Mutating a nanobody against a Flavobacteriales BRCT domain-containing protein

The target is a BRCT domain-containing protein from Flavobacteriales, or possibly one domain of it: MNSKIQGKHICFTGKMEKGDRDDMKEQAKNMGAVIQSSVSSKTDILVCGANVAHNSKNTKLKAAQKYNAQILDEDAYYKLIE

The starting nanobody, numbered sequentially and not by an antibody scheme, is: QVQLVESGGGLVQAGGSLRLSCAASGFTTSNYTDHWYRQAPGKEREWVAAIRSKNGRTHYADSVKGRFTISRDNAKNTVYLQMNSLKPEDTAVYYCNVDEFLSISRLDDYWGQGTQVTVSA

Computed backbone of the complex, before any changes:
């Protein structure tokens, strides 16, 4: 499996506009990622749905910044895994 | 533009060691992830190891855990893959790969030309 997300812990937040969130999680699992329901010190990537990346009150976004997780919107996420 | 140049490949006997280097230039951010991939003849390219610039966290494919170590020298902008206890099945072209994250909505993906590693029985 030629995937840049293999072995990475990924959390999704907000409403996805480029696909269904459960389908995106299943795709990521099939590519070897570990899906997390919340952001922790183990989290490698936070994928943000529409308008989430600009919401300073989003708890998962704040945690991702704290733990230096890679924050991506949907476009960047799909580029990463293509 | 980031440019990547691998070196350190060669012929080694099983049980031996090699250290691969990937010299990088042209980064515009400090937010990137370095990877090593490999591709054996007739096989798909497979991911081997990763190291994240911002926190130094590493990840390894199960087939190399405990034998390979990825590291980075930030002063030299060089990523290393220390390969120990080499096996014939490690024979492949090894590629350096970088994702440079310019914003939450944009990343650029870079590949080196590869370096051949051959492990003889």
């Amino acid at each position: 499996m030629n995937s840049k997300i293999q072995g990475k812990h990924i959390c999704f937040t907000g409403k996805m506009e480029k696909g269904d969130r459960d389908d995106m999680k299943e795709q990521a699992k099939n590519m070897g990622a570990v899906i997390q329901s919340s952001v922790s010190s183990k989290t490698d990537i936070l994928v943000c749905g529409a308008n989430v990346a600009h919401n300073s009150k989003n708890t998962k976004l704040k945690a991702a910044q704290k733990y230096n997780a890679q924050i991506l919107d949907e476009d960047a996420y799909y580029k990463l895994i293509e | 533009q980031v440019q990547l140049v691998e070196s350190g490949g060669g012929l080694v006997q099983a049980g031996g060691s090699l250290r691969l280097s990937c010299a990088a230039s042209g980064f515009t951010t400090s937010n990137y992830t370095d990877h090593w991939y490999r591709q054996a003849p007739g096989k798909e390219r497979e991911w081997v190891a990763a190291i994240r610039s911002k926190n130094g966290r590493t990840h390894y494919a199960d087939s190399v855990k405990g034998r390979f170590t990825i590291s980075r020298d930030n002063a030299k902008n060089t990523v290393y893959l220390q390969m120990n206890s080499l096996k014939p099945e490690d024979t492949a072209v090894y590629y350096c790969n970088v994702d440079e994250f310019l914003s939450i909505s944009r990343l650029d993906d870079y590949w080196g030309q590869g370096t051949q590693v051959t492990v003889s029985a």

Nothing here was measured; all structures and effects on binding come from a structure prediction model.

The first mutant, Leu107→Ile in the nanobody's CDR3, is predicted to bind more tightly than the start. Leu107 rests against Lys79 and Leu80 on a target helix. Isoleucine, which branches closer to the backbone, keeps the target's Leu80 and trades Lys79 for Leu72 and Ala76. These more uniformly nonpolar surroundings may suit a hydrophobic side chain. The mutation is carried forward.

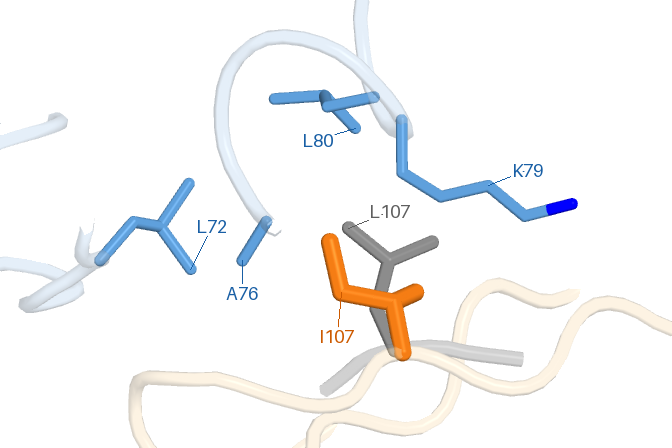
Leu107→Ile beside target Leu72, Ala76, Lys79 and Leu80, with the old side chain gray, the new one orange and target residues blue. Here and below, any dashes link polar atoms that lie close in one sampled model; only those that persist from model to model count as bonds in the text.

With His59→Met + Ser105→Asp, computed binding goes down sharply. In the best design so far, His59 of CDR2 lies against the target's Gly7 and Lys8 and hydrogen-bonds to its Asp44, while Ser105 of CDR3 only grazes target Asp73 and Ala76. The mutant cannot be placed reliably on the target, so its contacts are unknown. Methionine cannot replace that hydrogen bond, and a new aspartate might repel Asp73, but either mutation could be responsible. Both are dropped.

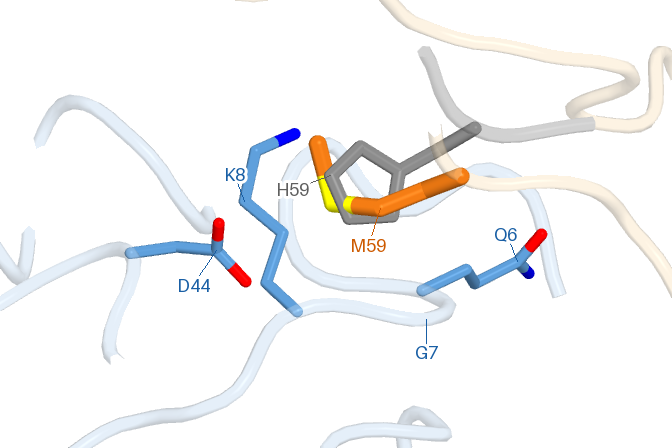
His59→Met with target Gln6, Gly7, Lys8 and Asp44.

Ile104→Phe + Ile107→Thr, both in CDR3, is expected to reduce affinity greatly. Ile104 sits against target Ile71, Leu72 and Asp73, with a main-chain hydrogen bond to the backbone of Asp73. Phenylalanine preserves that bond but packs against the target's Ala53, Leu61 and Ile71. Meanwhile the smaller, polar Thr107 only brushes the patch that isoleucine covered. Looser hydrophobic packing is a plausible cause, though this pair alone cannot assign the blame. Neither mutation is kept.

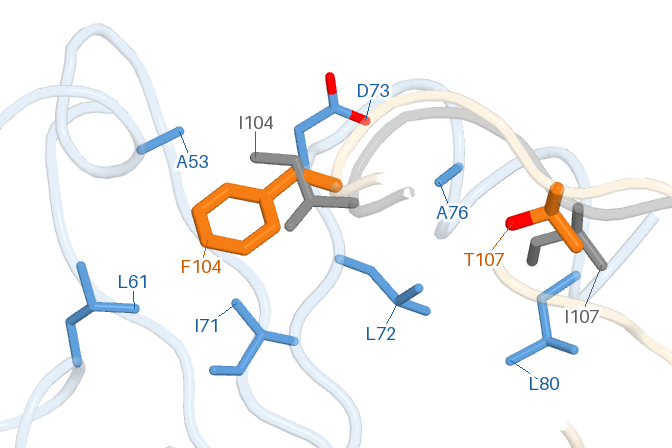
Ile104→Phe + Ile107→Thr among target Ala53, Leu61, Ile71, Leu72, Asp73, Ala76 and Leu80.

The CDR2 mutant His59→Ser is predicted to bind far more weakly. Serine makes a hydrogen bond to target Lys8, but gives up histidine's bond to target Asp44 and its packing against Gly7 and Lys8. A short hydroxyl side chain apparently cannot fill the space that the polar ring occupies, so His59 stays. The result also makes the loss of histidine a reasonable suspect in the earlier methionine mutant.

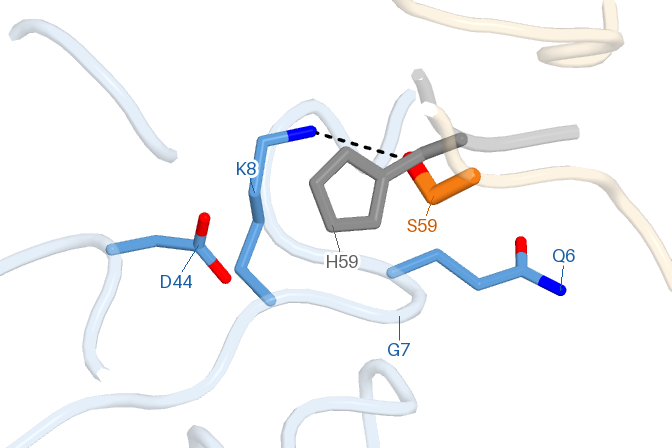
His59→Ser with target Gln6, Gly7, Lys8 and Asp44.

With Phe101→His in CDR3, predicted binding is reduced. Phenylalanine lies across Gln70 and Leu72 on a target strand. Histidine still touches Gln70 and hydrogen-bonds to it, but loses Leu72, and the nanobody's Asn31 loses its own bond to Gln70. The more polar ring is probably a poorer partner for the leucine. Phe101 is retained.

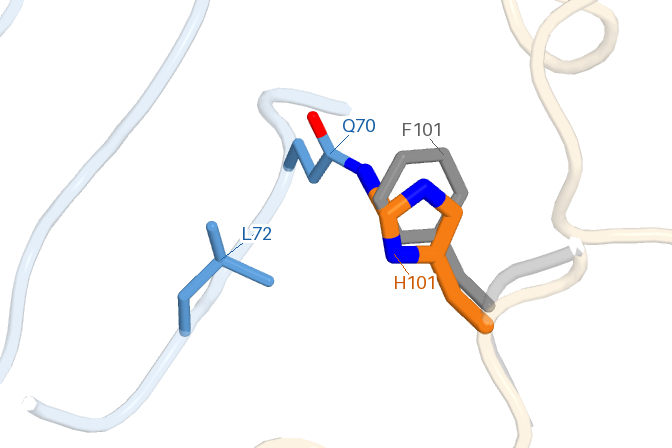
Phe101→His next to target Gln70 and Leu72.

Asp99→Glu, also in CDR3, is expected to reduce affinity. Aspartate forms a salt bridge with the target's Lys4; glutamate keeps the bridge and also packs against the lysine. The contacts therefore do not explain the loss, although a longer, more flexible side chain may be harder to accommodate. Asp99 remains.

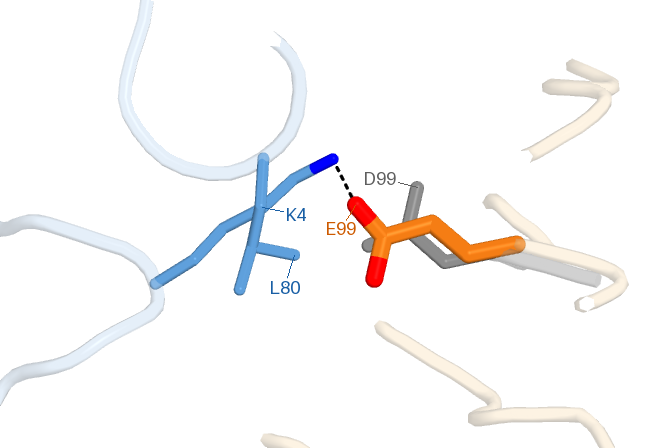
Asp99→Glu with target Lys4 and Leu80.

For Arg57→Asn + Ile104→Leu, predicted binding is about unchanged. Arg57 of CDR2 forms a salt bridge with target Asp44 and hydrogen-bonds to the backbone of Ser41 and Lys42, whereas asparagine keeps only the Ser41 bond. In CDR3, Leu104 preserves the backbone bond to target Asp73 and exchanges Leu72 for Ala53. Elsewhere, the nanobody's His35 and Asn55 gain hydrogen bonds to target Lys8 and the Tyr67 backbone, respectively. Gains and losses may cancel, and the pair is not adopted.

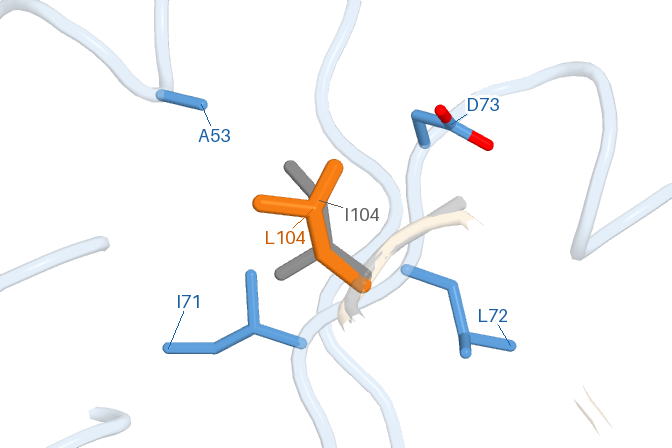
Ile104→Leu beside target Ala53, Ile71, Leu72 and Asp73.

Asn31→Arg + Phe101→Arg sends computed binding steeply down. Asn31 of CDR1 normally hydrogen-bonds to the target's Gln70, and Phe101 covers Gln70 and Leu72. No dependable arrangement of the complex emerges for the mutant. Long, charged side chains may crowd this strand and serve its leucine poorly, but their separate effects are unknown. Both are discarded.

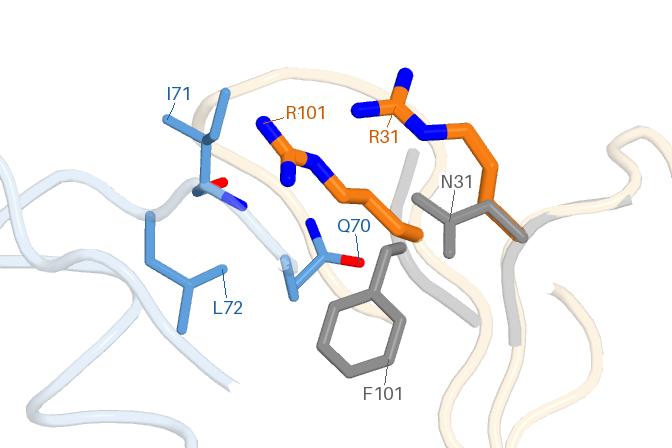
Asn31→Arg + Phe101→Arg, laid onto the earlier design's pose, with target Gln70, Ile71 and Leu72.

The mutant Tyr32→Ile + Ile107→Leu is predicted to bind about as tightly as the best design so far. Position 32 in CDR1 has no lasting contact with the target as either residue. Leu107, the starting residue, lies against target Ala76, Lys79 and Leu80, so the helix remains covered by a hydrophobic side chain. Isoleucine's earlier advantage does not show here, and the contacts do not reveal whether Ile32 compensates. Tyr32 and Ile107 stay.

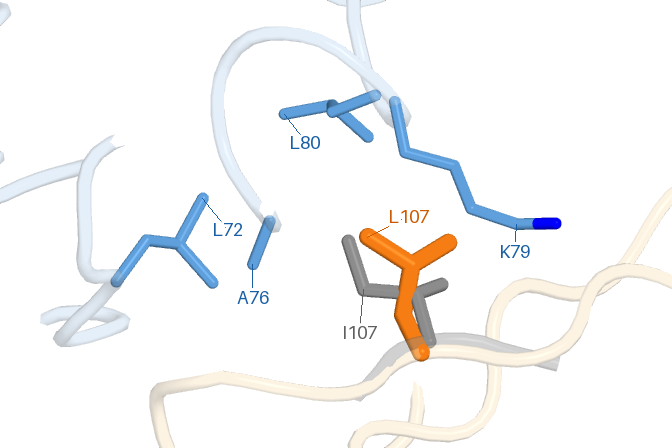
Ile107→Leu with target Leu72, Ala76, Lys79 and Leu80.

On its own, Ile107→Thr is expected to reduce affinity by a large margin. Isoleucine packs against target Leu72, Ala76 and Leu80, while threonine merely skims Leu72, Ala76 and Lys79. The nanobody's Asn31 also loses its bond to target Gln70. Threonine branches as isoleucine does, so nonpolar bulk, which leucine also offers, seems to matter more than branching. This mutation is rejected, and it could by itself account for the drop seen when it is paired with Phe104.

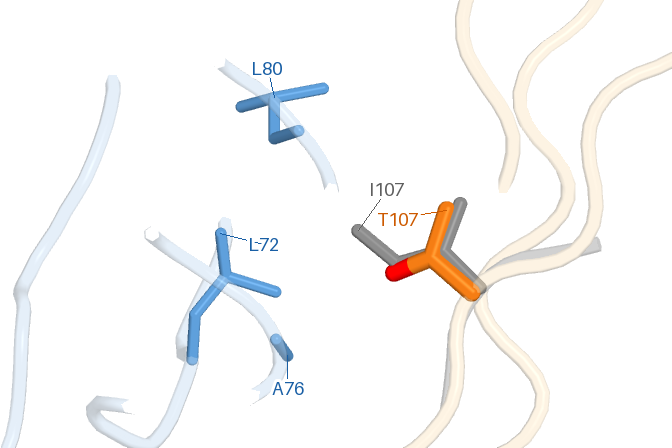
Ile107→Thr facing target Leu72, Ala76 and Leu80.

The CDR3 mutant Asp99→Lys is predicted to bind much more weakly. It removes the carboxylate that pairs with target Lys4 and puts a positive charge in its place. Repulsion between the two lysines is a likely cause, but the modelled complex is too uncertain to show the new contacts. Asp99 stays.

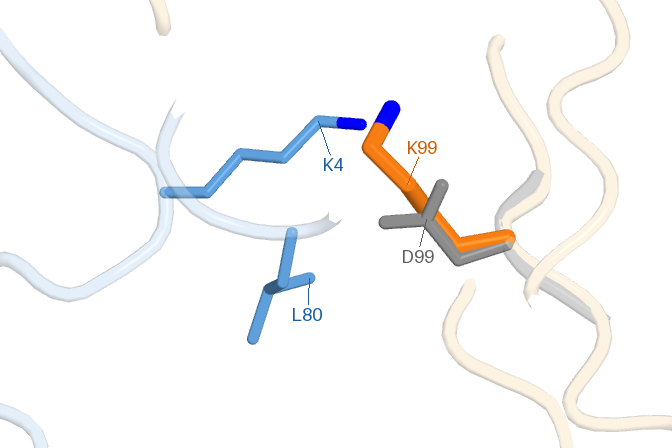
Asp99→Lys, laid onto the earlier design's pose, with target Lys4 and Leu80.

Phe101→Leu leaves predicted binding essentially the same. Leucine keeps the contact with target Leu72 and lets go of Gln70, as does the nanobody's Asn31, while its Arg52 gains a bond to the backbone of target Ala69. Compare histidine, which holds Gln70, loses Leu72 and fares worse. Together they suggest that nonpolar contact with Leu72 matters more than an aromatic ring. With no gain, Phe101 is kept.

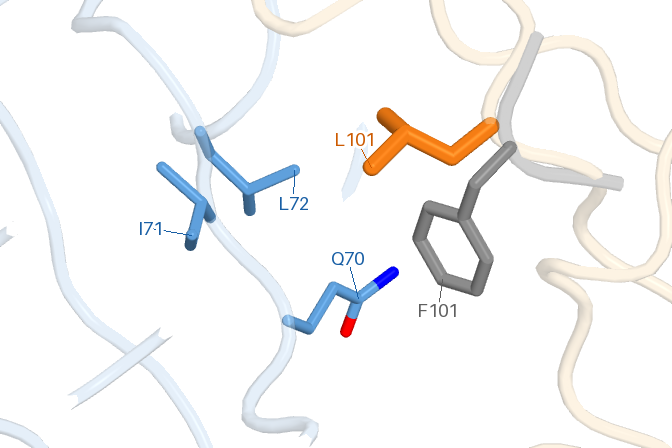
Phe101→Leu beside target Gln70, Ile71 and Leu72.

After Arg52→Ser in CDR2, computed binding holds roughly steady. Arginine hydrogen-bonds to the backbone of target Asn68 and leans on Gln70; serine has no persistent contact with the target. The nanobody's Lys54 now settles against Asn68, which may offset the loss, or the arginine's contacts may simply be worth little. The mutation is not carried forward.

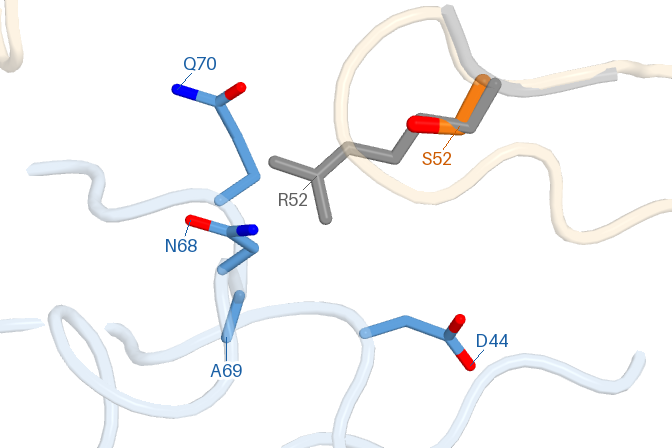
Arg52→Ser with target Asp44, Asn68, Ala69 and Gln70.

With Asn31→Ser in CDR1, computed binding goes down. Both side chains hydrogen-bond to target Gln70, so the contacts offer no clear explanation. The longer amide might meet the glutamine with better geometry than a hydroxyl can. Asn31 is retained.

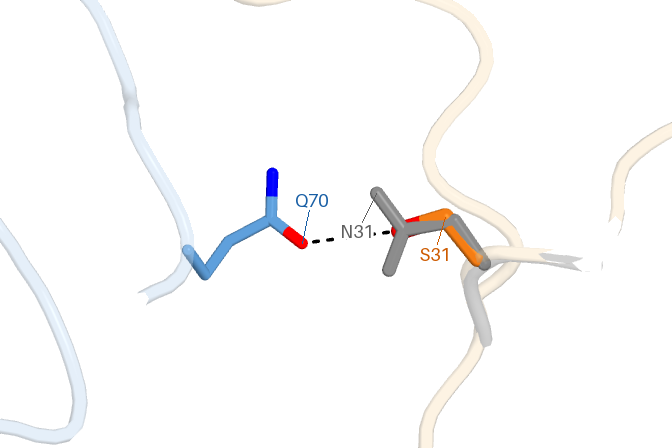
Asn31→Ser next to target Gln70.

Arg57→Lys + Asp109→Glu is expected to enhance affinity. In CDR2, lysine keeps the salt bridge to target Asp44 while shedding arginine's contacts with target Ser41 and Lys42. In CDR3, Asp109 has no stable partner in the best design so far, but glutamate, one carbon longer, forms a salt bridge with target Lys4. That extra reach is a plausible source of the gain, although neither mutation is tested alone. Both are carried forward.

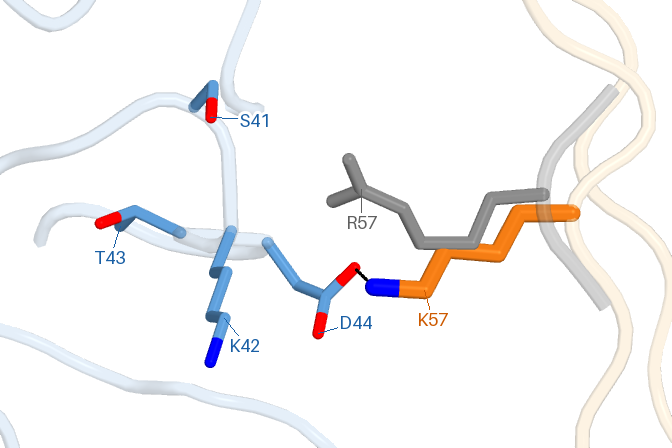
Arg57→Lys with target Ser41, Lys42, Thr43 and Asp44.

For Asp34→Thr + His35→Phe, both in CDR1, predicted binding is improved. Position 34 makes no regular contact with the target before or after, and both rings at position 35 lie against target Lys4. In the nanobody's framework, Glu44 gains contact with target Met1, and Trp47 gains a hydrogen bond to the backbone of target Ser3. Phenylalanine may better suit the hydrocarbon stem of the lysine, but an indirect effect of Thr34 cannot be excluded. Both are kept.

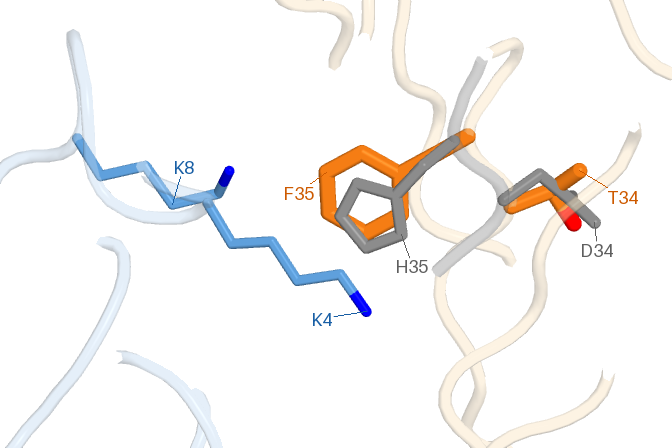
Asp34→Thr + His35→Phe with target Lys4 and Lys8.

The best design overall carries Asp34→Thr + His35→Phe + Arg57→Lys + Leu107→Ile + Asp109→Glu. It is predicted to bind far more tightly than the start, with a confidently modelled interface. Its sequence is: QVQLVESGGGLVQAGGSLRLSCAASGFTTSNYTTFWYRQAPGKEREWVAAIRSKNGKTHYADSVKGRFTISRDNAKNTVYLQMNSLKPEDTAVYYCNVDEFLSISRIDEYWGQGTQVTVSA

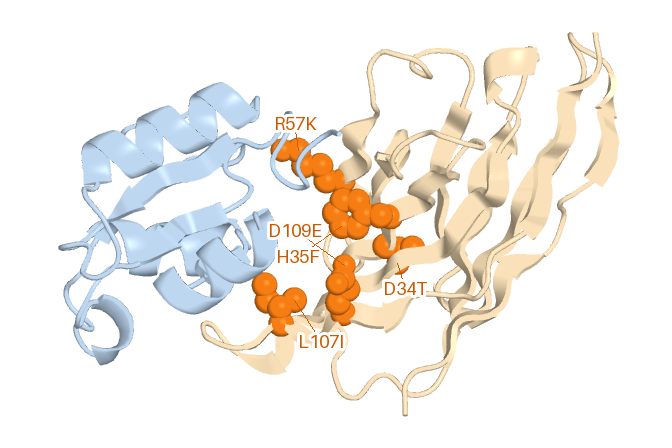
The final complex, with the target pale blue, the nanobody pale orange and the side chains that differ from the start as orange spheres.

Against this target, the predictions favor a hydrophobic CDR3 surface over target Leu72 and the neighboring helix. That means phenylalanine or leucine at nanobody position 101 and isoleucine, or perhaps leucine, at 107. Ile104 adds packing and a backbone bond to target Asp73, though its alternatives appear only in double mutants.

They also favor surrounding target Lys4 with the nanobody's acidic Asp99 and Glu109 and aromatic Phe35 and Tyr37, bearing in mind that Glu109 and Phe35 each arrive with a second mutation. Nanobody His59, beside target Lys8, and Asn31, bonded to target Gln70, are best preserved. Its Lys57 pairs with target Asp44, but positions 52 and 57 appear more tolerant. The changes to avoid, by these predictions, are polar side chains at 101 or 107, serine at 31 or 59, and a longer or positively charged side chain at 99.